# Minibinder recognition of methylated-DNA--protein-cysteine methyltransferase

The target is methylated-DNA--protein-cysteine methyltransferase.

Target sequence: MKNANVYTIMPSKLGDVTLQANEEGLLGIWFETCTTKPDELGTEQASHPVLKQASVELNEYFDGNRQSFDVPLAAKGTDFQKQVWKALTTIPFGETWSYQELANAIGNPKAVRAVGLANGKNPISVIVPCHRVIGKSGKLTGYAGGLERKQALLKLEGIDV

Starting binder sequence: QFSADDLMDLLAELMRAVPFGQEDEEQAIRIMMMADNGDDPEEFDRQFQEFLRKIRPRFRKFLRNNWYWFDEEELEALRRLLQ

A model of the two together, with the target as the first chain:
């Protein structure tokens, strides 16, 4: 198959960010401490058009100059996961949803824990905005380094948490 | 003092943190959907225990290396669940 994975690492004010793509689009965005980053990333190729576009758009977002993204996305996962991740992209910049609202949005209002699991397995940080979903308990434990990044992303978006 | 729902929420947090292959992701999603729906508690328990047995070493390894993700009470509850 000619659809080989490529990656690049870009610096950010929240630490280094790994970007992975193939010819269909962006496969992943992982901060340094993310436990779901794959062991095999493919060929380092910062010049790949998808990676260049994603890098530009992320830099604009971090600079406060972009609120939505145009880079094509090709996240891999189960059908349920992809349904949840697609719904996440409809949460506007500067807004938050509960897990119940996310479950409602995919037409499965009972599946609150299941959407929570899918949300946490989001492979494309920032651009698929899982940080915009806040649990009912308000619990932010268990996210060493990730909690600080989630808070920083929300603060960048004008949300005080 | 964690209720059964609290323990499931806590376990869901652990499941979010631990990397799985695609088949294990499918199983984890099915288990959480069964817990959410509540329609067949005996089948849920059977599949949940089967999944736990399979995944327990990975969960225990993650907790050893990433204990700081949870507070002390949460860690104790998870360790007890994973015995």
């Amino acid at each position: 198959m000619k659809n080989a994975n490529v990656y690049t690492i870009m610096p950010s004010k929240l630490g280094d960010v790994t970007l992975q793509a193939n010819e269909e689009g962006l496969l992943g965005i992982w901060f340094e401490t993310c436990t779901t980053k794959p062991d095999e990333l493919g060929t380092e190729q910062a010049s790949h058009p998808v990676l260049k576009q994603a890098s530009v758009e992320l830099n604009e977002y971090f600079d406060g100059n972009r609120q939505s993204f145009d880079v094509p996305l090709a996240a891999k996962g189960t059908d349920f996961q992809k349904q949840v991740w697609k719904a996440l992209t409809t949460i506007p910049f500067g807004e938050t949803w509960s897990y119940q609202e996310l479950a409602n949005a995919i037409g499965n209002p009972k599946a609150v824990r299941a959407v929570g699991l899918a949300n946490g397995k989001n492979p494309i940080s920032v651009i698929v905005p899982c940080h915009r979903v806040i649990g009912k308990s308000g619990k932010l434990t268990g996210y060493a380094g990730g909690l600080e990044r989630k808070q920083a992303l929300l603060k960048l978006e004008g949300i005080d948490v | 003092q964690f209720s059964a729902d609290d323990l499931m929420d806590l376990l869901a947090e652990l499941m979010r943190a631990v990397p799985f292959g695609q088949e294990d992701e499918e199983q984890a999603i099915r288990i959480m959907m069964m817990a959410d729906n509540g329609d067949d508690p005996e089948e849920f328990d059977r599949q949940f225990q089967e999944f736990l047995r399979k995944i327990r070493p990975r969960f225990r390894k993650f907790l050893r290396n990433n204990w700081y993700w949870f507070d002390e009470e949460e860690l104790e509850a998870l360790r007890r669940l994973l015995q």

Every structure and every effect on binding described here comes from computation rather than experiment.

## The surface around target L117 and R113

The first mutant changes R to S at position 16, in the binder's first helix, and the predicted binding verdict is favorable. Serine lies against target L117 and G120 just as arginine does, so the contacts do not explain the gain. Removing a long, positive side chain near target K121 may help. This mutant becomes the baseline, the design on which further substitutions are made.

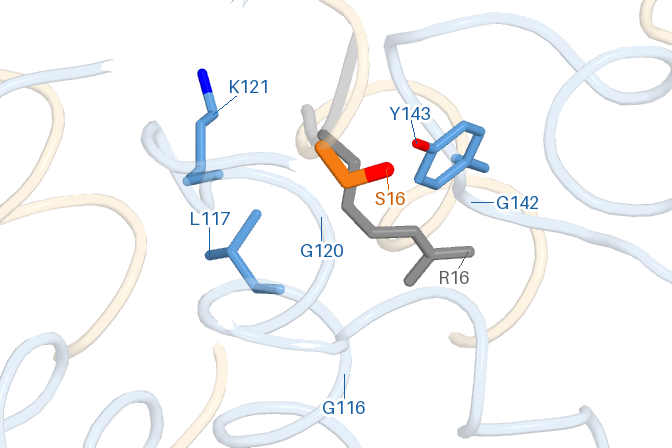
R to S at binder position 16, with the old side chain gray, the new one orange, and target residues including L117, G120 and K121 blue. Here and below, any dashes link polar atoms that lie close in one sampled model; a bond that most other predictions lack is treated as absent in the text.

The next mutant combines M to I at position 32, A to H at 35, D to N at 36 and F to E at 62. Its predicted binding falls far short of the baseline, and it is set aside. No reliable bound arrangement emerges, leaving only the old contacts as clues. Binder D36 forms a salt bridge with target R113 and hydrogen bonds to the backbone of V112, R113 and A114, while binder M32 and F62 supply packing. Losing the aspartate's charge could be costly, but no single substitution can be blamed.

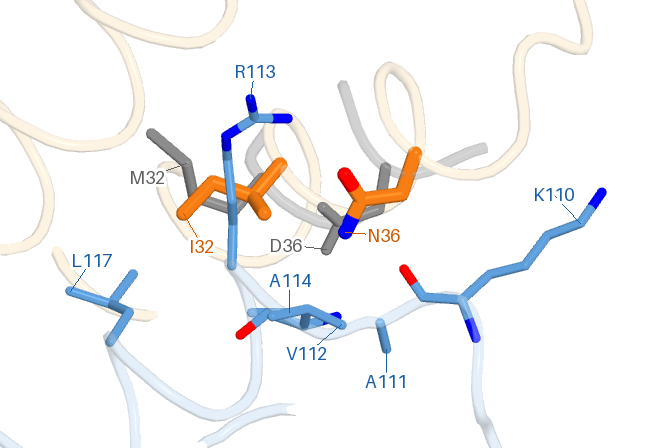
D to N at position 36 and M to I at 32, overlaid on the baseline pose beside target K110 to A114 and L117.

Given E to R at position 26 and A to R at 28, predicted binding drops sharply. In the baseline, binder E26 rests on target T78 and binder A28 grazes target L117. The mutant cannot be placed with confidence, perhaps because two arginines bring too much bulk and positive charge to this face of the second helix.

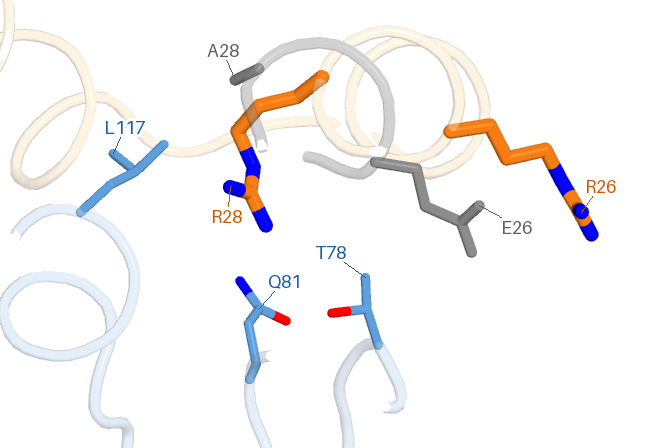
E to R at position 26 and A to R at 28, overlaid on the baseline pose with target T78, Q81 and L117.

For D to W at position 36 alone, the computed verdict is strongly unfavorable. No dependable complex results. Aspartate suits the start of the target helix at V112, where exposed backbone NH groups attract a small, negative acceptor. Tryptophan presumably can neither cap that helix nor fit the space.

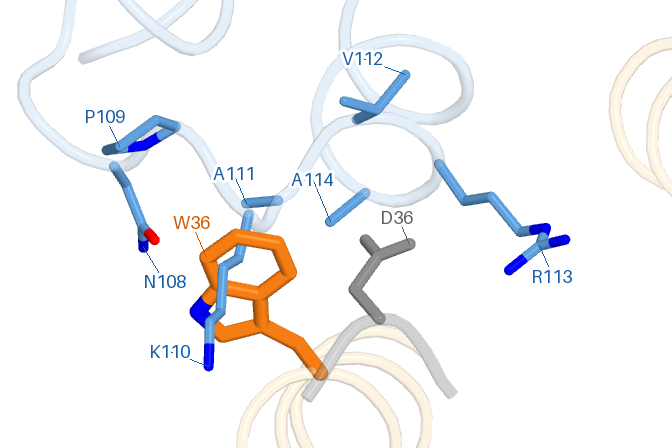
D to W at position 36, overlaid on the baseline pose against target N108 to A114.

## Target K121, Q81 and the neighboring loops

A mutant with V to M at position 18, F to Y at 20, E to A at 25 and F to N at 62 is predicted to underperform the baseline by a wide margin. Binder A25 still touches target K121 but lacks glutamate's salt bridge to it and hydrogen bond to target Q81. The binder shifts: its residues 15 and 18 lose their backbone hydrogen bonds to K121, while 17 and 62 lose their hold on target T35. New contacts, including binder Y20 with K121 and binder Q22 with Q81, apparently do not compensate.

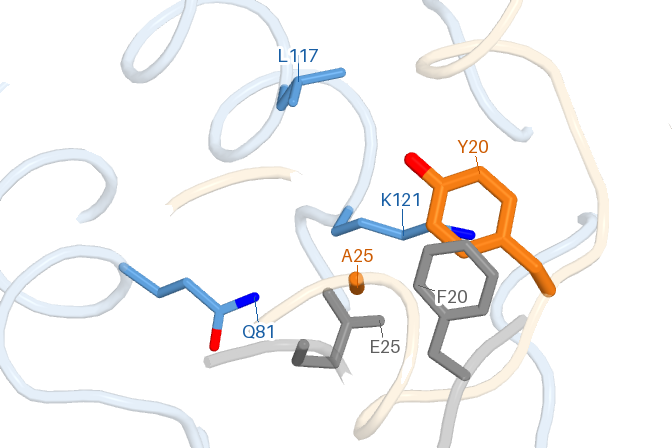
E to A at position 25 and F to Y at 20, with target Q81, L117 and K121.

With A to Y at position 17 and A to R at 35, modelled binding drops. Binder Y17 keeps the backbone hydrogen bond to target T35, adds a bond to the backbone of target G142, and lies against G142 and Y143. Binder R35, however, puts a positive charge beside target R113. Repulsion may outweigh the added contacts, although neither substitution is tested alone.

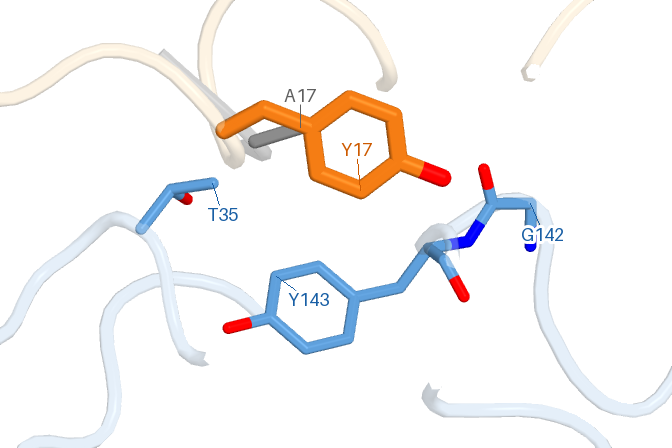
A to Y at position 17, with target T35, G142 and Y143.

Looking at E to Q at position 25, the predicted verdict is unfavorable. Glutamine preserves the hydrogen bond to target Q81 but gives up the salt bridge and packing with target K121. Elsewhere, binder D71 gains a salt bridge to target K139 and binder F62 leaves target T35. Since the two side chains are so alike in shape, the missing charge is the likeliest cause.

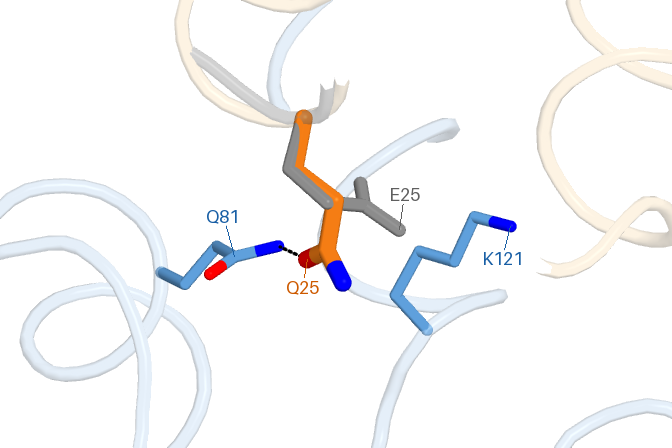
E to Q at position 25, with target Q81 and K121.

The mutant with M to Q at position 15 greatly underperforms the baseline in predicted binding. Binder M15 lays its side chain on target L117 while its backbone hydrogen bonds to target K121. With glutamine the binder has no convincing placement, which suggests that this site needs a nonpolar side chain.

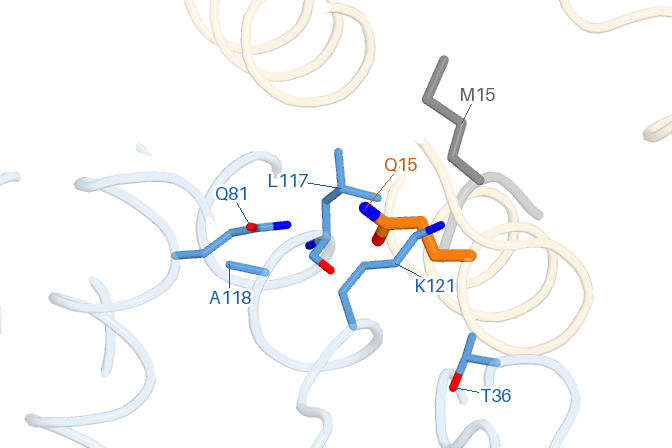
M to Q at position 15, overlaid on the baseline pose near target L117, A118 and K121.

Given A to Q at position 12 and E to S at 25, expected binding drops steeply. The mutant's position on the target is uncertain. Serine cannot reproduce the salt bridge to target K121, and glutamine may crowd target L117, which binder A12 only brushes. The baseline still carries only the serine substitution at 16.

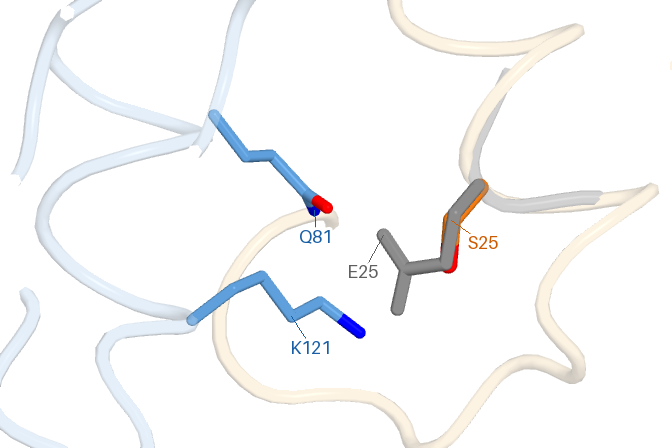
E to S at position 25, overlaid on the baseline pose with target Q81 and K121.

For Q to E at position 22, the modelled binding verdict is favorable, and the substitution is kept. Binder Q22 has no stable target contact, E22 only skims target T78, and binder S16 loses its packing on target L117. These contacts do not account for the gain; longer-range attraction to the target's basic residues is one possibility.

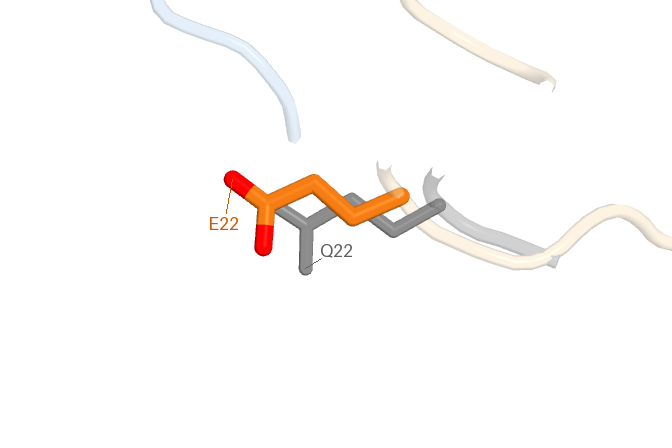
Q to E at position 22, with no target residue near enough to be drawn.

## The target loop at T33 and T35

The mutant with E to R at position 13 and W to R at 69 is predicted to outperform the baseline, and both substitutions carry forward. Binder R69 retains tryptophan's contact with target T35 and trades packing on target Y143 for a hydrogen bond to the backbone of target T33. Binder residue 13 makes only glancing contact before and after. The new hydrogen bond may contribute, but the two effects cannot be separated.

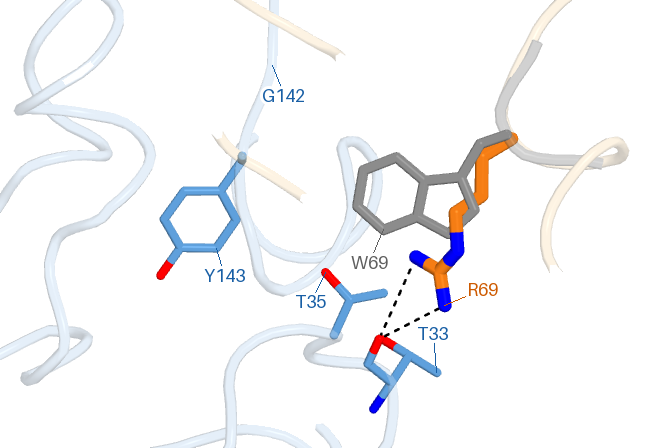
W to R at position 69, with target T33, T35, G142 and Y143.

With M to L at position 8, M to Q at 15, E to L at 25 and F to M at 62, predicted binding drops heavily. No trustworthy complex is obtained. The original residues meet target R113, L117, K121 and T35, respectively. Glutamine at 15 is very damaging alone in an earlier baseline and may be enough to explain this result, though the acid at 25 is also lost.

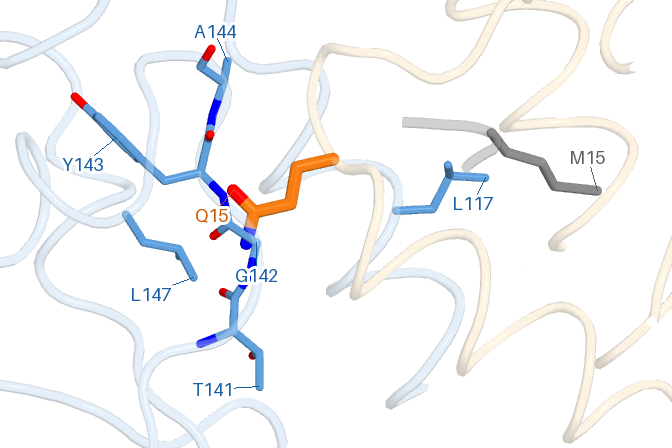
M to Q at position 15, overlaid on the baseline pose with target L117, T141 to A144 and L147.

Looking at F to L at position 62, the predicted verdict is strongly unfavorable. Phenylalanine rests against target T35, whereas leucine makes no lasting target contact, and binder R69 also stops packing on T35. The larger aromatic side chain probably both reaches this loop and helps hold the surrounding binder surface against it.

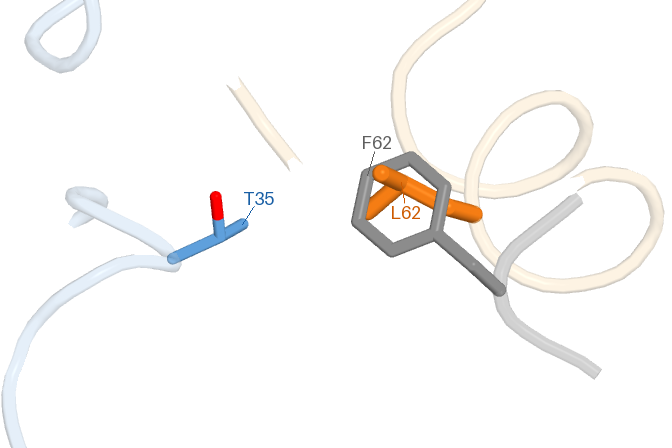
F to L at position 62, with target T35.

## Target R113 and the patch from T78 to Q81

A mutant with D to L at position 5 and M to T at 8 underperforms the baseline in computed binding. Binder T8 still lies against target R113, as methionine does, but binder L5 loses aspartate's salt bridge and backbone hydrogen bond to that arginine. Those losses are a plausible cause, though the shorter side chain at 8 may also matter.

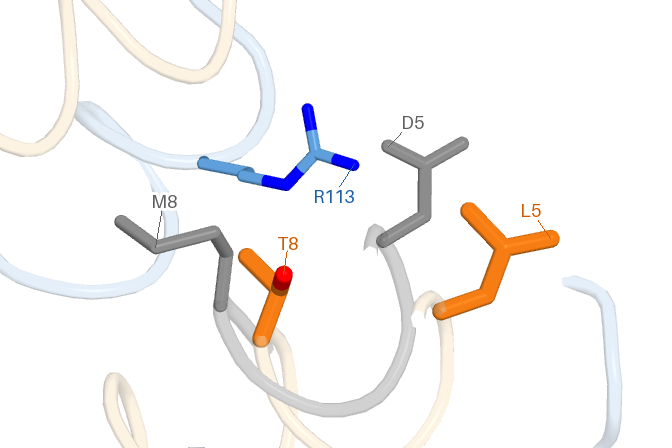
D to L at position 5 and M to T at 8, with target R113.

Given P to N at position 19, E to D at 25, I to E at 29 and F to L at 59, predicted binding rises, and all four are kept. Binder N19 replaces proline's light contacts with packing on target T36 and a hydrogen bond to its backbone. Binder D25 preserves the hydrogen bond to target Q81 and the salt bridge to target K121. Binder E29 gives up isoleucine's contact with Q81 but stays against target T78 and F80, adding a hydrogen bond to T78, on which binder E22 now also settles. Binder residue 59 has no persistent target contact in either form. The added polar contacts may explain the gain, but no substitution is isolated.

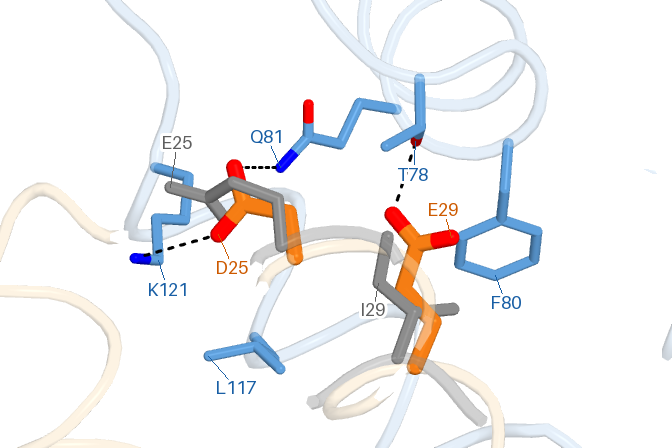
I to E at position 29 and E to D at 25, with target T78, F80, Q81, L117 and K121.

## The interface as a whole

This last mutant is the best design overall, with a confidently modelled interface and far better predicted binding than the starting binder.

Final binder sequence: QFSADDLMDLLARLMSAVNFGEEDDEQAERIMMMADNGDDPEEFDRQFQEFLRKIRPRLRKFLRNNWYRFDEEELEALRRLLQ

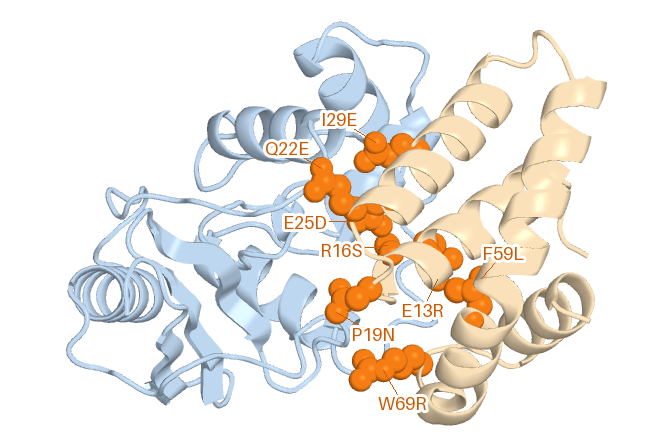
The final complex, with the target pale blue, the binder pale orange and the side chains that differ from the start as orange spheres.

The final binder carries the new residues R13, S16, N19, E22, D25, E29, L59 and R69. In this complex, its R13 hydrogen bonds to target Y143 and to the backbone of target T141.

The predictions favor acidic partners for the target's basic residues. Binder D5, D9 and D36 surround target R113, with D36 also capping the helix, and an acid at binder position 25, either E or D, links target Q81 and K121. They also favor nonpolar packing, most clearly from binder M15 on target L117 and the aromatic binder F62 on target T35. A small serine is preferred to arginine at binder position 16, and glutamate to glutamine at 22. Side chains that hydrogen bond to the target's loops fit at binder positions 19, 29 and 69, although that evidence comes from combined substitutions.

The predictions argue against bulk at binder position 36, a neutral residue at 25, a polar one at 15 and loss of the ring at 62. Less certainly, they disfavor added positive charge on the binder's second helix, even though arginine is accommodated at 13 and 69, facing the target's loops.